Student: The target is a bacterial cupin type-2 domain-containing protein, with this sequence: MIKHLGELRKDTIFGFRGGKGEMQMTHFLEVEKDEFNGKGRLFAKNVLKPGTSIGLHEHVGDSETYVILSGEGLVNDNGNQKLVKPGDVIITRNGEKHSIENTGTFDLEILALILFD

The starting binder is a nanobody: EVQLLESGGGEVQPGGSLRLSCAASGFTVGNVLTSWYRQAPGKQREWVSTITKLGKTYYAESVKGRFTISRDNAKNTLYLQMSSLRAEDTAVYYCAALLYLIYGGTRYPGDHDLYWGQGTLVTVKP

Where do they meet?

Tutor: The structures and binding effects here all come from prediction, not measurement. Numbering is sequential along each chain, with no antibody scheme. The target offers a nonpolar patch, Val31 and Phe116, near the charged Arg17, Arg41 and Glu32. In the binder's CDR3, Leu98 rests on that patch and Asp113 pairs with both arginines. CDR2 meets the target loop around Asp34, while the framework covers target Val60 and Gly61.

Student: With that design as the template, what does G110T in CDR3 do?

Tutor: It is predicted to be neutral. Binder Gly110 only grazes the target around Asp11 and Ile13, and threonine finds no lasting contact, so the template stays.

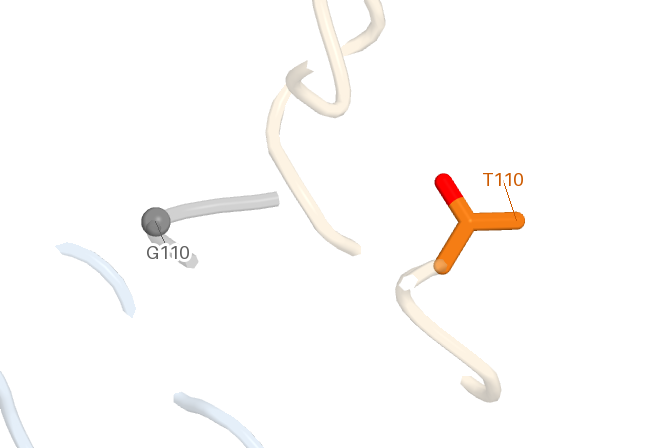
G110T with the old binder overlaid on the new pose and no target residue near enough to draw; close-ups show old side chains gray, new ones orange and target residues blue. Dashes in these pictures mark polar contacts in a single prediction; some don't hold up in repeat predictions, and the text doesn't count them.

Student: And Y108W, in the same loop?

Tutor: It ranks about the same. Tryptophan lies against target Ile13 and Phe14, which tyrosine only brushes, but binder His112 loses its backbone hydrogen bond to target Arg17. Gain and loss may cancel.

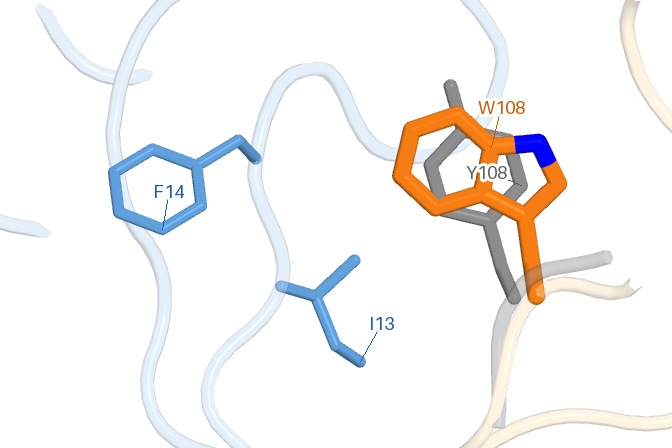
Y108W with target Ile13 and Phe14.

Student: What about H112Y, further along CDR3?

Tutor: The model sees no real change. Tyrosine reproduces histidine's contacts: backbone hydrogen bonds to target Arg17 and Arg41, packing against Val31 and a hydrogen bond to Glu32.

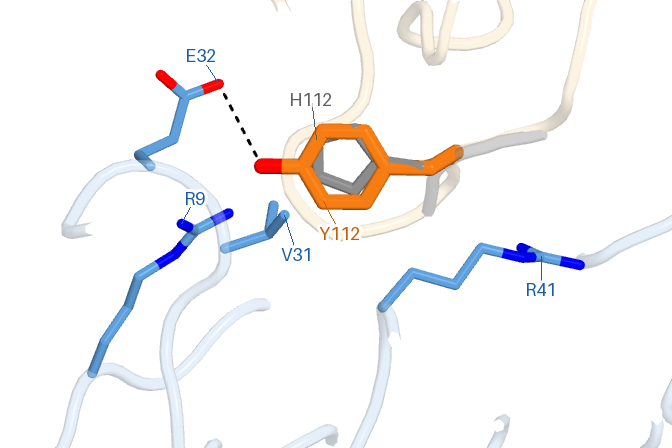
H112Y with target Arg9, Val31, Glu32 and Arg41.

Student: And a nonpolar replacement there, H112L?

Tutor: That is also predicted to be neutral. The contacts with target Val31 and Glu32 go, but the backbone bonds to the arginines remain, suggesting that the main chain does most of this position's work in this template.

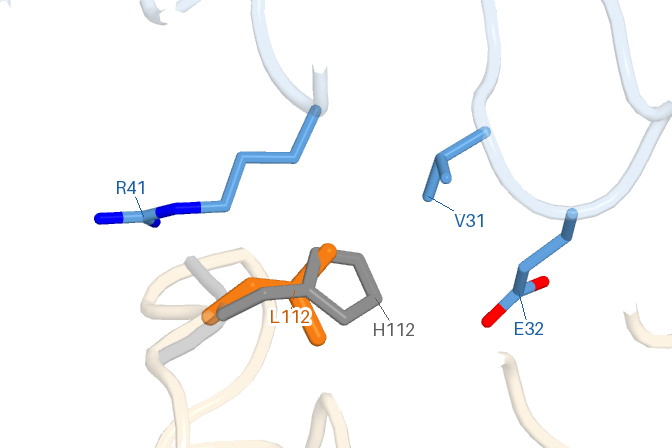
H112L with target Val31, Glu32 and Arg41.

Student: How does L98F, near the base of CDR3, fare?

Tutor: It ranks worse. Leucine nestles among target Val31, Arg41 and Phe116, whereas the variant cannot be placed reliably on the target. The rigid ring may not fit that space.

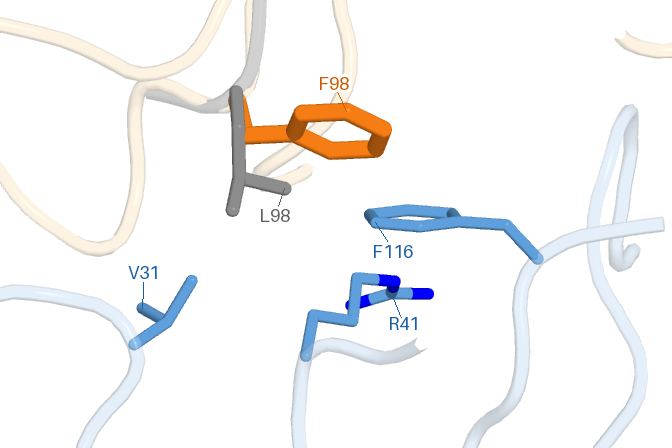
L98F overlaid on the template's pose, with target Val31, Arg41 and Phe116.

Student: What does D113G do in CDR3?

Tutor: The ranking hardly moves. Glycine gives up the salt bridges to target Arg17 and Arg41, but it also removes a negative charge close to target Asp62. Relief of that repulsion may offset the loss.

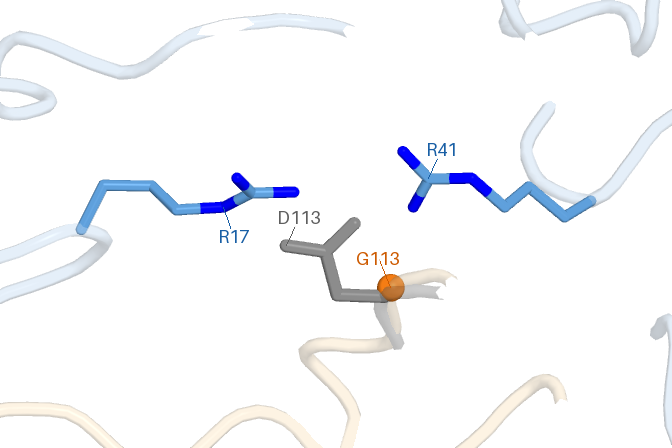
D113G with target Arg17 and Arg41.

Student: And N31S+H112E, spanning CDR1 and CDR3?

Tutor: Together they are predicted to be neutral. Binder Asn31 only skims target Glu32, and serine has no stable partner. Binder Glu112, like leucine before it, keeps just the backbone bonds to the arginines.

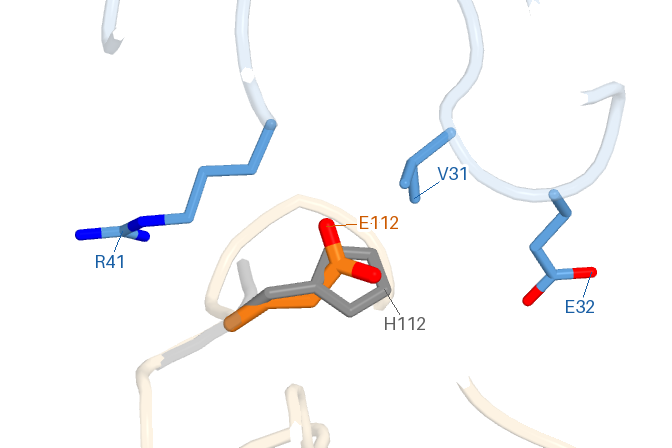
H112E with target Val31, Glu32 and Arg41.

Student: What happens with L98W?

Tutor: By the model, it is far less likely to bind. No trustworthy pose emerges to replace leucine's fit against target Val31, Arg41 and Phe116, so crowding by the large indole is only an inference.

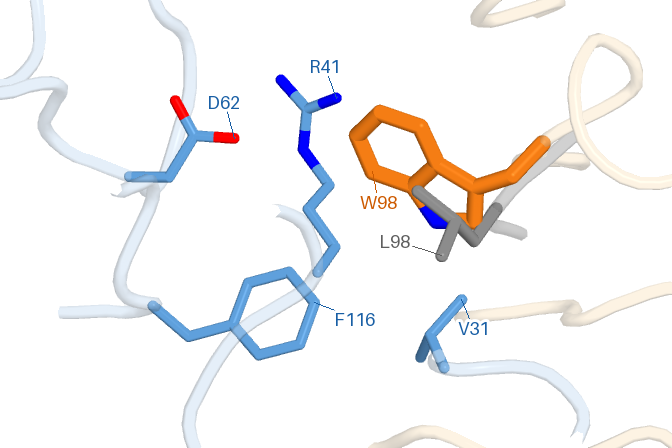
L98W with target Val31, Arg41, Asp62 and Phe116.

Student: And Y108S?

Tutor: It ranks better and becomes the template. Serine only brushes target Ile13, so the effect looks indirect. Binder Pro109 now lies against target Asp11, and binder Asp113 against target Arg17, while binder His112 leaves target Val31 and Glu32. Since tryptophan's extra packing brings no benefit, a small residue here may help by letting the loop settle differently.

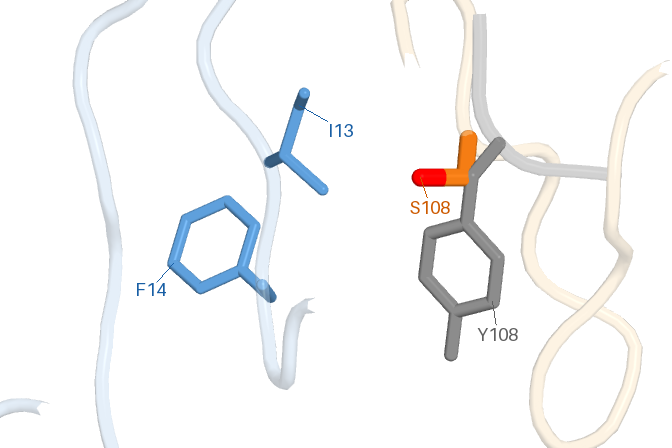
Y108S with target Ile13 and Phe14.

Student: With Ser108 carried forward, what about Y103F+L114H in CDR3?

Tutor: The predicted effect is strongly negative. Phenylalanine lacks tyrosine's hydroxyl and loses the hydrogen bond to the backbone of target Arg17. Polar histidine abandons leucine's packing against target Gly61 and Phe116. Binder His112 also loses its bond to target Arg17, and binder Trp116 its contact with target Gly61. Either replacement, or both, could be responsible.

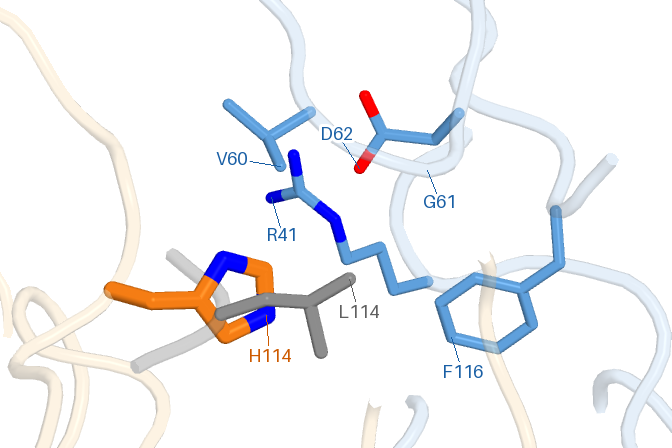
L114H with target Arg41, Val60, Gly61, Asp62 and Phe116.

Student: How about L33I in CDR1?

Tutor: It is predicted to be deleterious. Leucine touches target Phe116, while isoleucine touches Val31 instead. Branching closer to the backbone may keep it from reaching the aromatic ring.

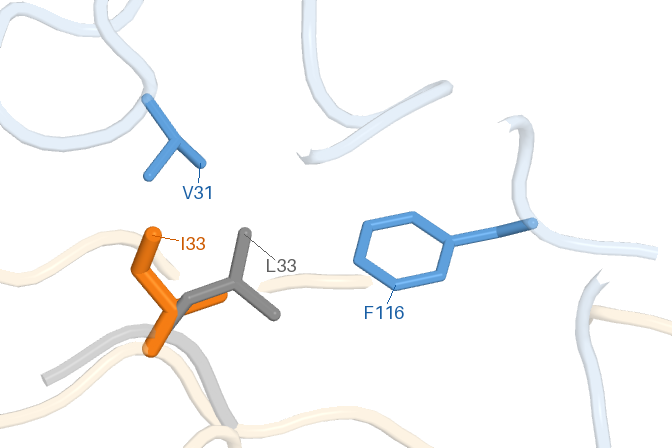
L33I with target Val31 and Phe116.

Student: What does H112Y do on this template?

Tutor: Here it ranks worse. In this template, histidine's side chain lies against target Arg41 and hydrogen-bonds to it. Tyrosine keeps the backbone bonds but turns to target Val31 and Glu32, while binder Pro109 loses its packing with target Asp11, and binder Leu114 with target Gly61. Histidine seems to have gained a role alongside Ser108 that tyrosine cannot fill.

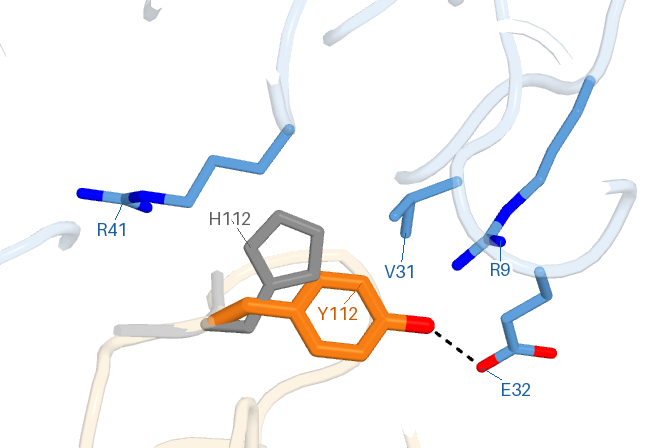
H112Y with target Arg9, Val31, Glu32 and Arg41.

Student: And P109S+H112E?

Tutor: The pair's predicted effect is negative. Serine hydrogen-bonds to target Asp11, but gives up proline's packing there and its backbone bond to target Arg9. Glutamate loses histidine's side-chain contacts with target Arg41. Removing proline may also loosen the loop, though neither replacement is isolated on this template.

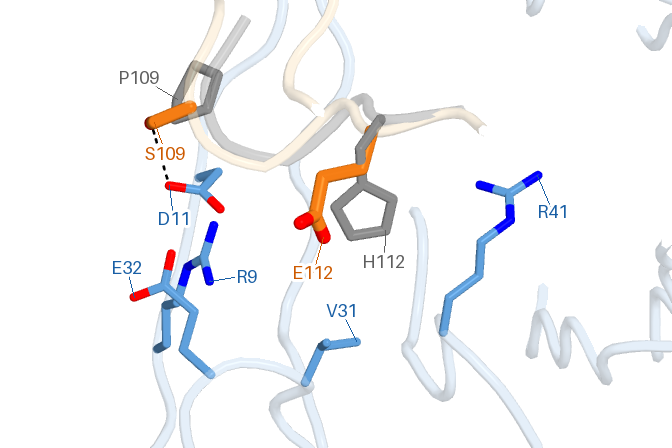
P109S+H112E with target Arg9, Asp11, Val31, Glu32 and Arg41.

Student: What about Y100D+Y103T, both in CDR3?

Tutor: That variant ranks worse. Binder Tyr100 hydrogen-bonds to target Glu32, and binder Tyr103 to the backbone of target Arg17. The shorter replacements make neither bond, and aspartate may also be repelled by the glutamate.

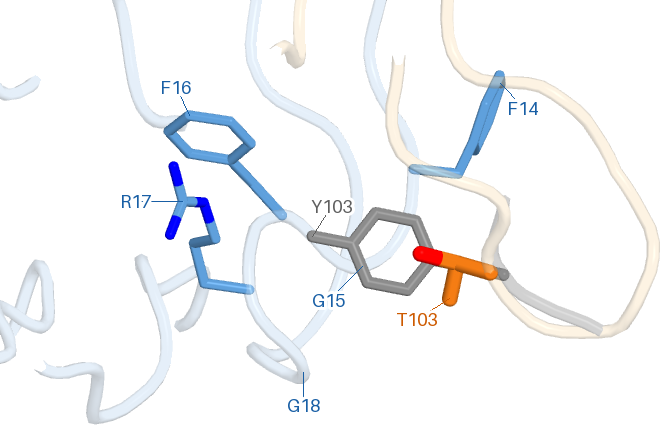
Y103T with target Phe14, Gly15, Phe16, Arg17 and Gly18.

Student: How does L98D fare?

Tutor: It is predicted to be strongly deleterious. Leucine packs against target Val31 and Arg41, and although aspartate could in principle pair with arginine, no dependable pose results. Burying a charge beside a nonpolar surface is probably costly.

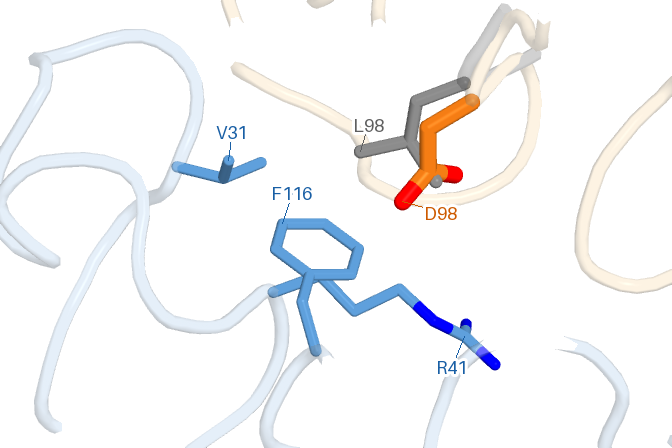
L98D overlaid on the template's pose, with target Val31, Arg41 and Phe116.

Student: And L98M?

Tutor: It ranks far worse. Methionine touches target Val31 and Arg41 just as leucine does. Binder Leu114 loses target Gly61, but other contacts appear, so the contacts do not explain so large a drop.

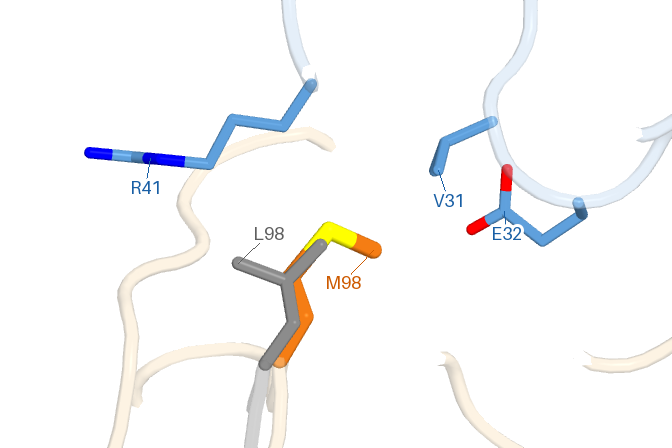
L98M with target Val31, Glu32 and Arg41.

Student: What does Y100H+Y103H do?

Tutor: It makes the design less likely to bind, by the model. Binder His100 keeps the hydrogen bond to target Glu32 and adds packing, but binder His103 loses the bond to the backbone of target Arg17. That points toward position 103, though no variant changes it alone.

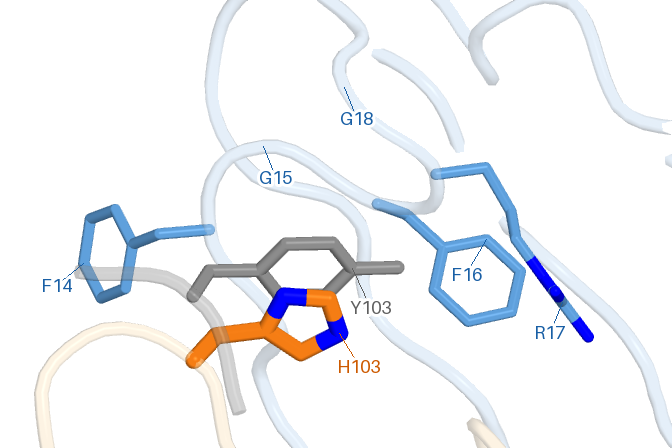
Y103H with target Phe14, Gly15, Phe16, Arg17 and Gly18.

Student: And Y58L+G110T, in CDR2 and CDR3?

Tutor: The pair is predicted to be beneficial and joins the template. Leucine keeps tyrosine's contact with target Gly38 but not Asn37. Threonine, offering more surface than glycine, now rests against target Asp11 and Ile13. Binder Lys53 gains a salt bridge to target Glu32, binder Leu54 a backbone bond to target Asp34, and binder Leu33 a contact with target Gly38, though binder Tyr37 loses packing with target Gly61. G110T alone is neutral on the starting design and Y58L never appears alone, so neither can take the credit.

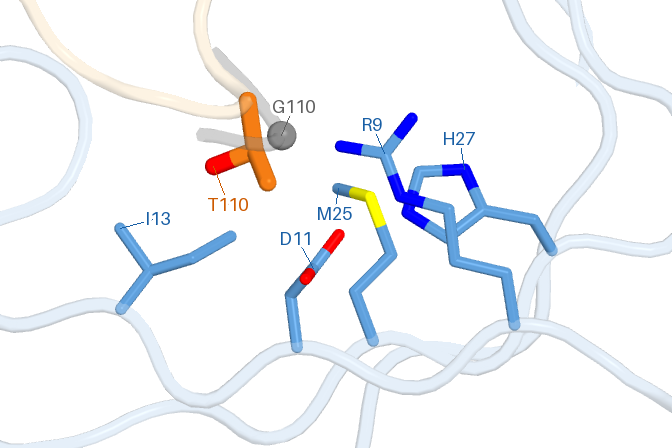
G110T with target Arg9, Asp11, Ile13, Met25 and His27.

Student: Which design ranks best overall?

Tutor: The one carrying Y58L+Y108S+G110T. It ranks far better than the start, and its interface is predicted with moderate confidence. Its sequence is: EVQLLESGGGEVQPGGSLRLSCAASGFTVGNVLTSWYRQAPGKQREWVSTITKLGKTLYAESVKGRFTISRDNAKNTLYLQMSSLRAEDTAVYYCAALLYLIYGGTRSPTDHDLYWGQGTLVTVKP

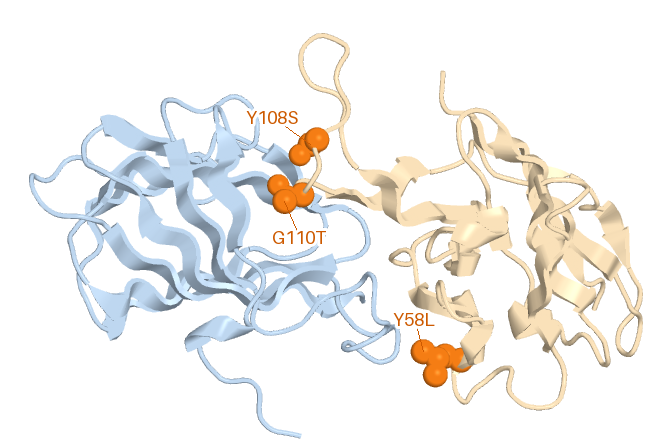
The whole final complex, with the target pale blue, the binder pale orange and side chains that differ from the start as orange spheres.

Student: So what does this target want from a binder?

Tutor: The predictions favor leucines at binder positions 33, 98 and 114, gathered around target Phe116. Leu98 is the clearest case, since aromatic, acidic and even methionine replacements all rank worse. They also favor a CDR3 that engages the target's arginines, through the backbone at position 112 and, once Ser108 is present, a histidine side chain against target Arg41. Binder Asp113 appears dispensable despite its salt bridges.

A small residue, serine, is favored at binder position 108. Evidence from paired replacements, which is less certain, supports Leu114, Pro109, Leu58 together with Thr110, and tyrosines at 100 and 103 reaching target Glu32 and the Arg17 backbone. The predictions argue against changing binder Leu98, putting isoleucine at 33, giving up the hydrogen bond at 103, or assuming that a replacement tolerated on one template stays harmless on another.